Target, phosphoribosylglycinamide formyltransferase from Bacillales: MDKHKQVETPAGLALLERLRTICTQFPEVQEKVDSFGHITFRVGDKPFVMLGERGLEASFSLKTTPHSQELLLHKGGYTKTPYIGQHGWVSVSGFTTPDWEEIEGLIQEGYLRTAPKRLAKLYREQQGQRR

Starting design, a 94-residue minibinder: RPSVAELAAALKPKDPADPDDIFERAQEVVRKEGVDPGLLRELLPRLMTGAEGGGVFLEPPSRAEIEAEVARRPAADQPRLRDVALLVVELFRQ

The target site comprises strands bearing H38, R42, M50, R54, K63 and W89, and loops bearing F36, Y83, I84 and H87. The binder meets it through helices 2, 3 and 5, the loop before helix 2 and a long loop after helix 3. All structures and outcomes are computed rather than measured, each effect being derived by comparing predicted interfaces. Every design is built on the best so far, the incumbent.

## Design 1

The predicted affinity for M48→R, G55→D, P60→V and V89→M together is severely compromised. No reliable binding pose emerges. Binder M48 originally rests against target F36 and Y83, P60 also meets Y83, and the binder G55 backbone hydrogen-bonds to target H38. Introducing charges here plausibly disrupts the fit, although no replacement is isolated.

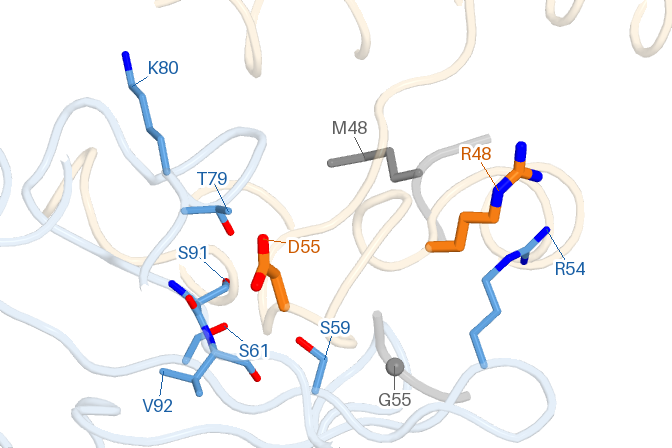
G55→D and M48→R laid onto the earlier pose near target R54, S59 and S61, with old side chains gray, new ones orange and target residues blue. Here and below, any dashes link polar atoms that lie close in one sampled model; the discussion ignores those that don't recur across predictions.

## Design 2

Following D20→E, G54→P, L58→A and R82→K, the modelled complex shows improved binding, and all four are carried forward. Binder E20 keeps hydrogen bonding to target S35 but loses the salt bridge with R42. A58 only grazes target R54, and K82 makes no lasting contact.

The long loop rearranges. The backbones of binder E52, G53 and P54 now hydrogen-bond to target R54, and that of A51 to target G55. Binder V56 leaves target G52 and E53 for a strand surface including H38, M50 and F60. Proline may favor this arrangement by restricting the backbone, but its contribution is not separable.

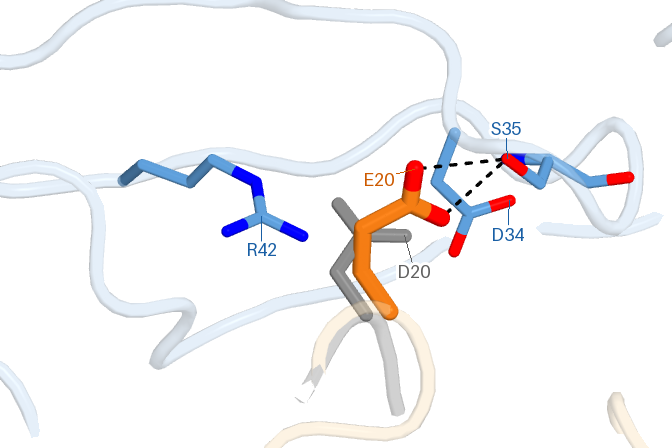
D20→E beside target D34, S35 and R42.

## Design 3

With L44→I, F57→Q, E59→I and F92→M, the binder is predicted to bind far less avidly. It cannot be placed with confidence. In the incumbent, F57 lies against target F36, H38, P82 and Y83, and F92 against Y83, whereas L44 and E59 are marginal. Exchanging the F57 ring for a polar amide is the likeliest cause.

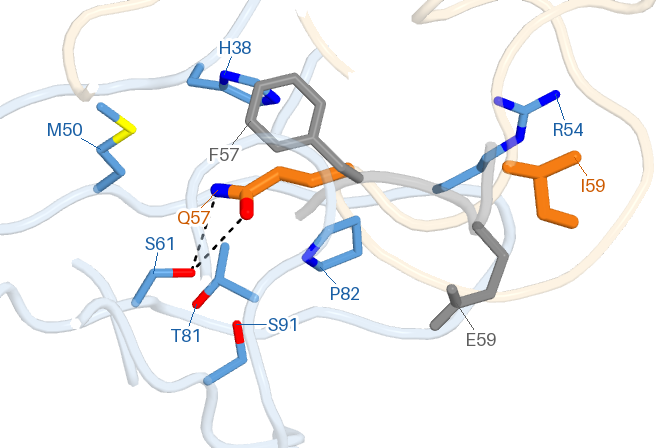
F57→Q and E59→I near target H38, M50, R54 and P82.

## Design 4

For K12→R with F92→L, computed binding is greatly weakened relative to the incumbent. Binder position 12 has no stable contact either way, and L92 still meets target Y83. The binder Q94 backbone gains a hydrogen bond to target Q86, but binder residues 51–53 lose theirs to target G55 and R54. Contacts at the replaced positions do not explain this loss.

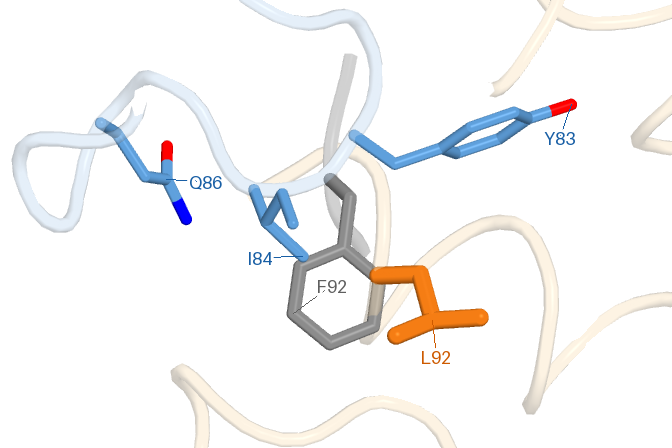
F92→L beside target Y83, I84 and Q86.

## Design 5

Against the incumbent, the design with A51→P and F92→L loses on predicted affinity. Binder L92 again preserves contact with target Y83, but P51 loses the backbone hydrogen bond to target G55. Binder T49 and E52 lose theirs to target R54, and T49 leaves F36, suggesting that the cost arises where helix 3 enters the loop.

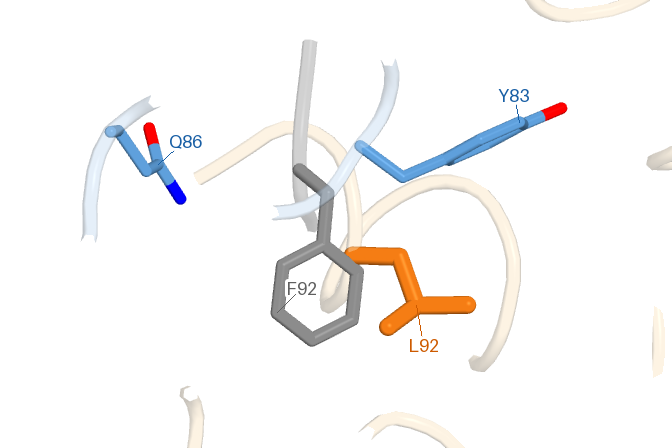
F92→L beside target Y83 and Q86.

## Design 6

Given A17→E, P54→S, G55→K and F92→M, binding is expected to fall far short of the incumbent's. Binder E17 gains a salt bridge with target K63, and M92 stays on Y83. In the long loop, S54 lies against target R54 without the former hydrogen bond, while the K55 backbone bonds to target H38 and E53 instead of S59. Binder T49, A51 and E52 also lose backbone bonds, which may outweigh the gains.

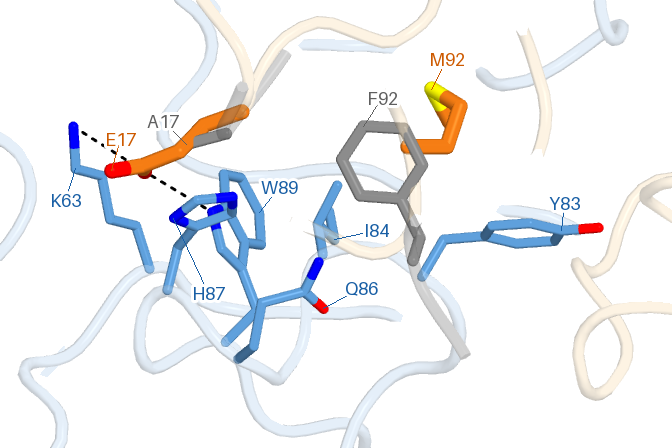
A17→E and F92→M with target K63, Y83, H87 and W89.

## Design 7

The modelled affinity for P54→D with V56→N is compromised. Binder V56 covers target H38, M50 and F60, whereas N56 moves to G52, E53 and R54 and hydrogen-bonds to E57 and S59. The binder D54 backbone pairs with target E53 instead of bonding to R54. The new polar contacts apparently do not repay the lost nonpolar packing and the lost backbone bonds of binder A51 and E52.

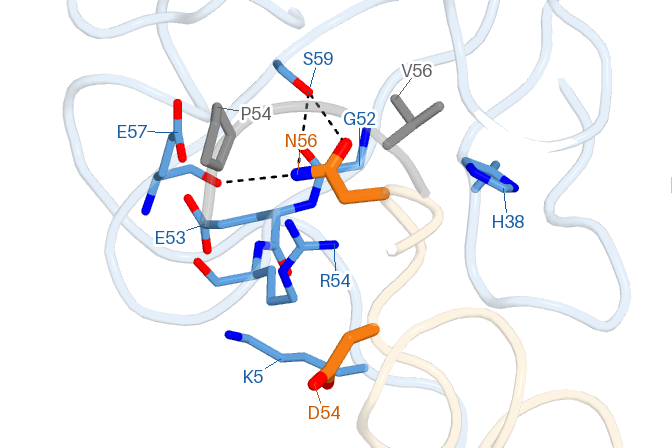
V56→N and P54→D with target H38, E53, R54, E57 and S59.

## Design 8

Following A17→I, P19→L, E59→F and P60→M, the predicted complex shows severely impaired binding. Its geometry is uncertain. In the incumbent, A17 contacts target H87 and W89, P19 nestles among F36, M50 and I84, and P60 meets Y83. Bulkier residues may crowd these sites, and removing the prolines may loosen the backbone.

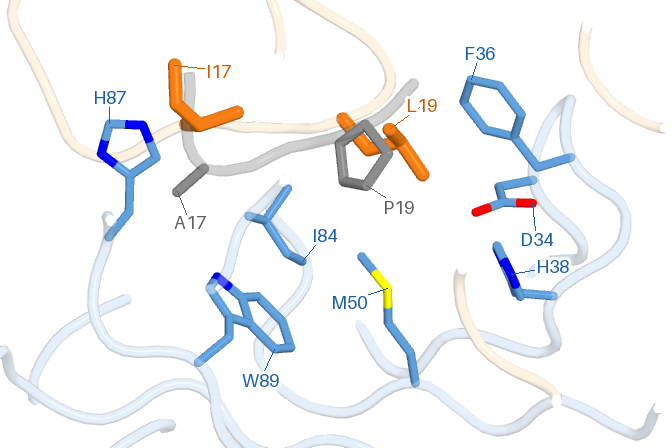
A17→I and P19→L near target F36, M50, I84 and H87.

## Design 9

With T49→V and F92→L, the binder is expected to bind more avidly, and this design becomes the incumbent. V49, in helix 3, retains contact with target F36 and the backbone hydrogen bond to R54, and adds packing against R54. Valine substitutes a methyl for the threonine hydroxyl, which plausibly suits the aromatic ring and the aliphatic stem of arginine. Binder L92 stays on target Y83, and the Q94 backbone bonds to target Q86. Since F92→L also occurs in designs 4 and 5, valine is the likelier contributor, though it is untested alone.

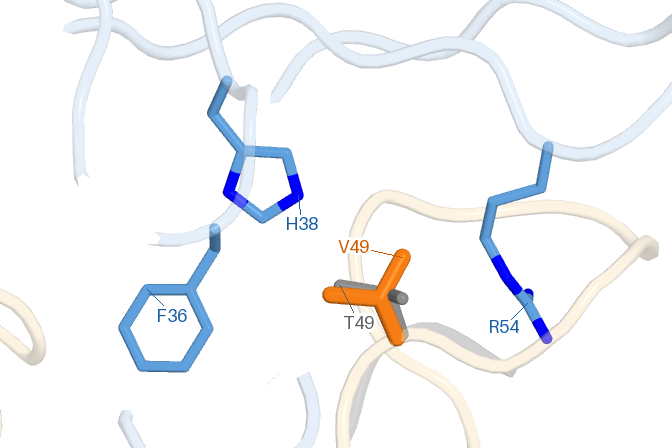
T49→V beside target F36, H38 and R54.

## Design 10

For D18→W with M48→Y, predicted binding is much weaker than the incumbent's. No dependable pose is obtained. Tryptophan cannot reproduce the salt bridge from binder D18 to target R42, and a rigid tyrosine may not fit where flexible M48 meets target F36 and Y83. Either could account for the result.

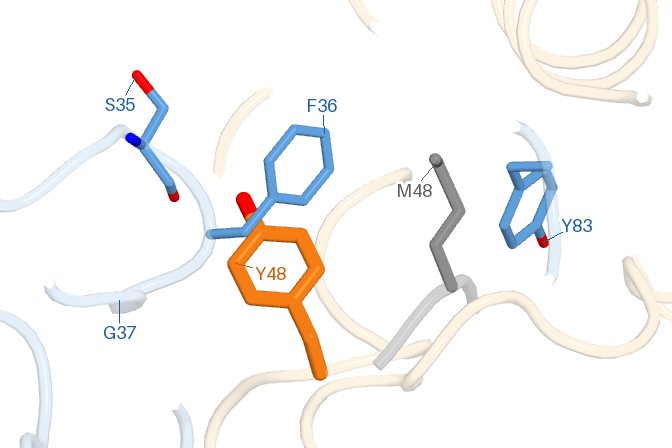
M48→Y laid onto the earlier pose near target S35, F36, G37 and Y83.

## Design 11

Against the incumbent, the design with A17→D and P60→A loses heavily on computed affinity. Binder D17 forms a salt bridge with target K63 but lacks the backbone hydrogen bond to W89. A60 scarcely reaches target Y83, against which the proline ring rests. As in design 6, pairing a charge with K63 seems insufficient to offset the accompanying losses.

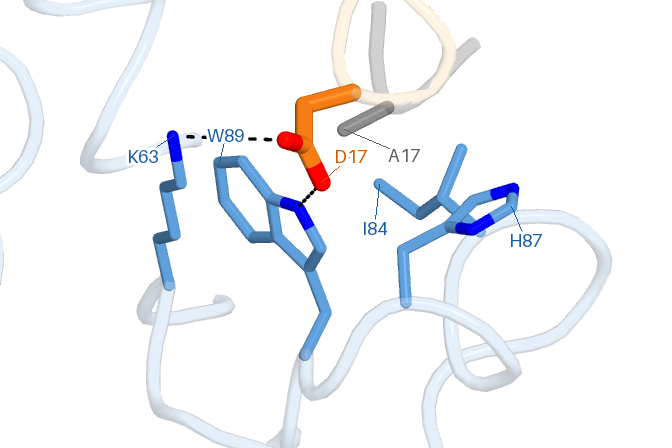
A17→D beside target K63, I84, H87 and W89.

## Design 12

Given E52→I and F57→L, the design is expected to fall well short of the incumbent in binding. The pose shifts. Binder L57 leaves the target F36, H38, P82 and Y83 cluster and merely brushes R54, while binder I52 moves onto F36 and Y83. This suggests that hydrophobicity alone cannot replace the ring at position 57, although I52 may also compete for its site.

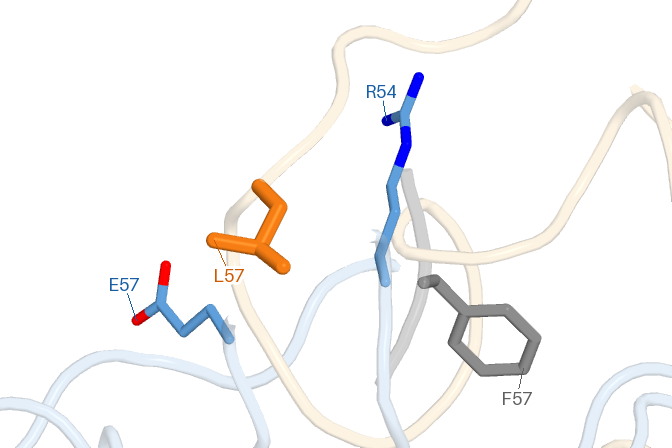
F57→L near target R54 and E57, with the old binder laid onto the new pose.

## Design 13

The predicted affinity for A17→S with E24→Q is improved, and both replacements are retained. Binder S17 adds a hydrogen bond to target K63 while preserving the H87 packing and the backbone bond to W89. Binder P19 also regains target M50. A small hydroxyl apparently reaches the lysine without disturbing its neighbors. Position 24, in helix 2, has no persistent contact, though an indirect effect remains possible.

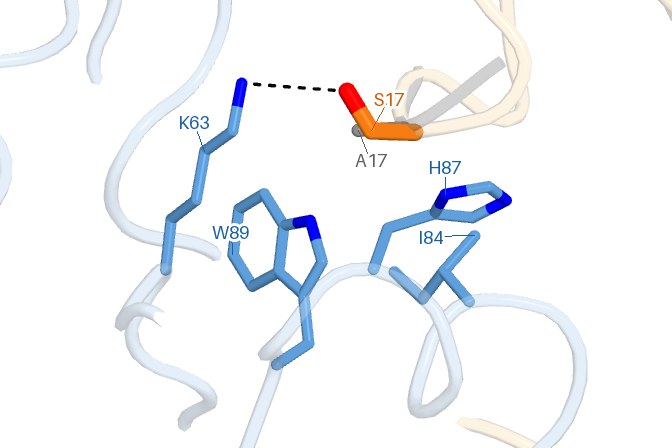
A17→S beside target K63, I84, H87 and W89.

## Design 14

Following Q27→L and A51→P, the modelled complex shows essentially unchanged binding, and the incumbent stands. Binder position 27 remains off the interface. Unlike in design 5, P51 keeps the backbone hydrogen bond to target G55, so proline can evidently be accommodated in this context.

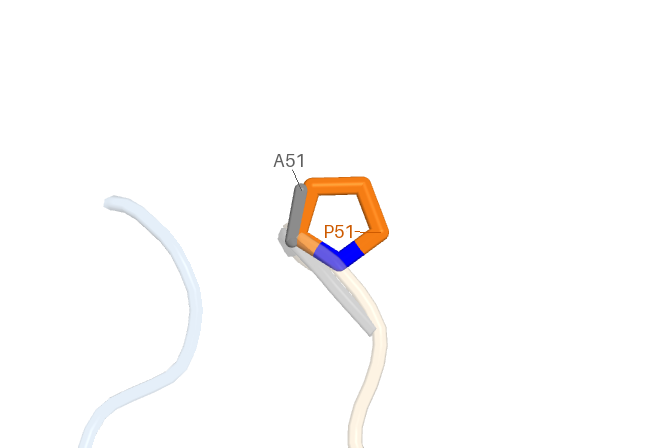
A51→P, with no target residue near enough to be drawn.

## Design 15

With V29→A, A58→P, E65→D and V89→A, the binder is predicted to bind much less avidly. Binder positions 29 and 65 make no lasting contact, and 58 and 89 lose only glancing ones. However, binder V49 leaves target F36, and A51 and E52 lose their backbone bonds to target G55 and R54. Proline at 58 may distort the loop, or the smaller alanines may weaken helix packing.

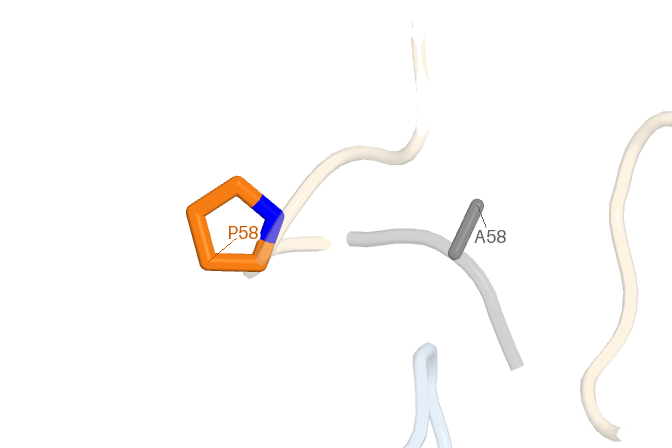
A58→P, with the old binder laid onto the new pose and no target residue drawn.

## Design 16

For V49→Q with V56→Q, computed binding is sharply weakened relative to the incumbent. Binder Q49 stays on target F36 and hydrogen-bonds to its backbone, but no longer packs against R54. Binder Q56 abandons the surface around target H38, M50 and F60, making only a backbone bond to R54, and neighboring loop bonds are lost. Together with design 7, this suggests that amides suit position 56 poorly.

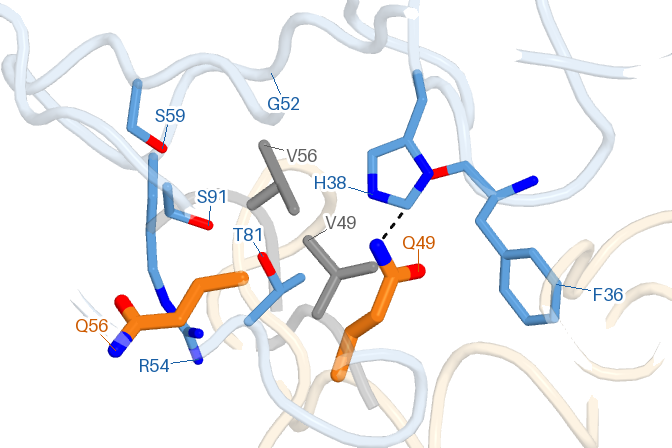
V56→Q and V49→Q with target F36, H38, R54 and S59.

## Design 17

Against the incumbent, the design with I22→V and A51→P loses substantially on predicted affinity. Binder P51 detaches from target G55, E52 loses its bond to target R54, and V56 loses target F60. Binder position 22 makes no stable contact. Because design 14 tolerates P51, shortening I22 may alter internal packing, alone or in combination with the proline.

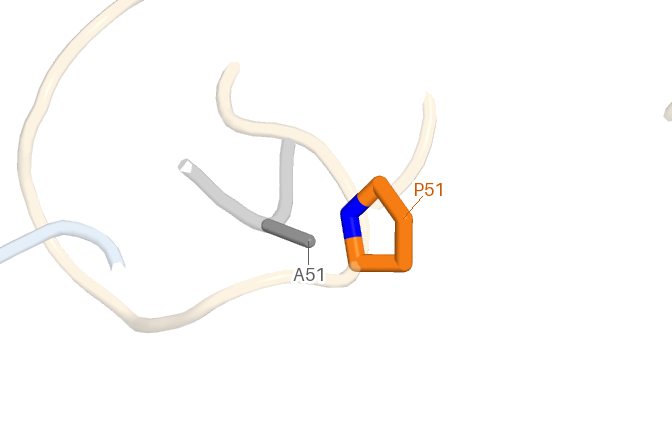
A51→P, shown without target residues because none lies close enough.

## Final design and target preferences

The best design overall is design 13: RPSVAELAAALKPKDPSDPEDIFQRAQEVVRKEGVDPGLLRELLPRLMVGAEGPGVFAEPPSRAEIEAEVARRPAADQPRLKDVALLVVELLRQ

It carries A17→S, D20→E, E24→Q, T49→V, G54→P, L58→A, R82→K and F92→L. Its interface is confidently modelled, and its predicted binding is far better than that of the starting design.

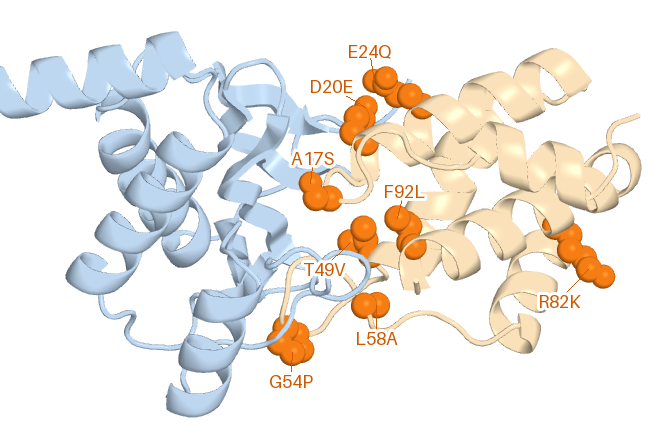
The final complex, with the target pale blue, the binder pale orange and side chains that differ from the start as orange spheres.

The predictions favor nonpolar coverage of target F36 and Y83, supplied by binder P19, F23, P45, M48, V49, F57, P60 and L92. Because replacements are always combined, individual preferences remain inferences. Binder position 57 appears to need an aromatic ring, and 49 and 56 a compact hydrophobic side chain. Among polar contacts, the favored arrangement has a small serine at 17 for target K63, an aspartate at 18 for R42 and a glutamate at 20 for S35.

The predictions also favor a long loop, with proline at 54 and glycine at 55, that presents its backbone to target R54, G55 and S59. They disfavor designs with amides at binder 56 or 57, acidic or bulky residues at 17, arginine or tyrosine at 48, or loss of P60. Even replacements away from the interface warrant caution when the loop's backbone hydrogen bonds do not survive them.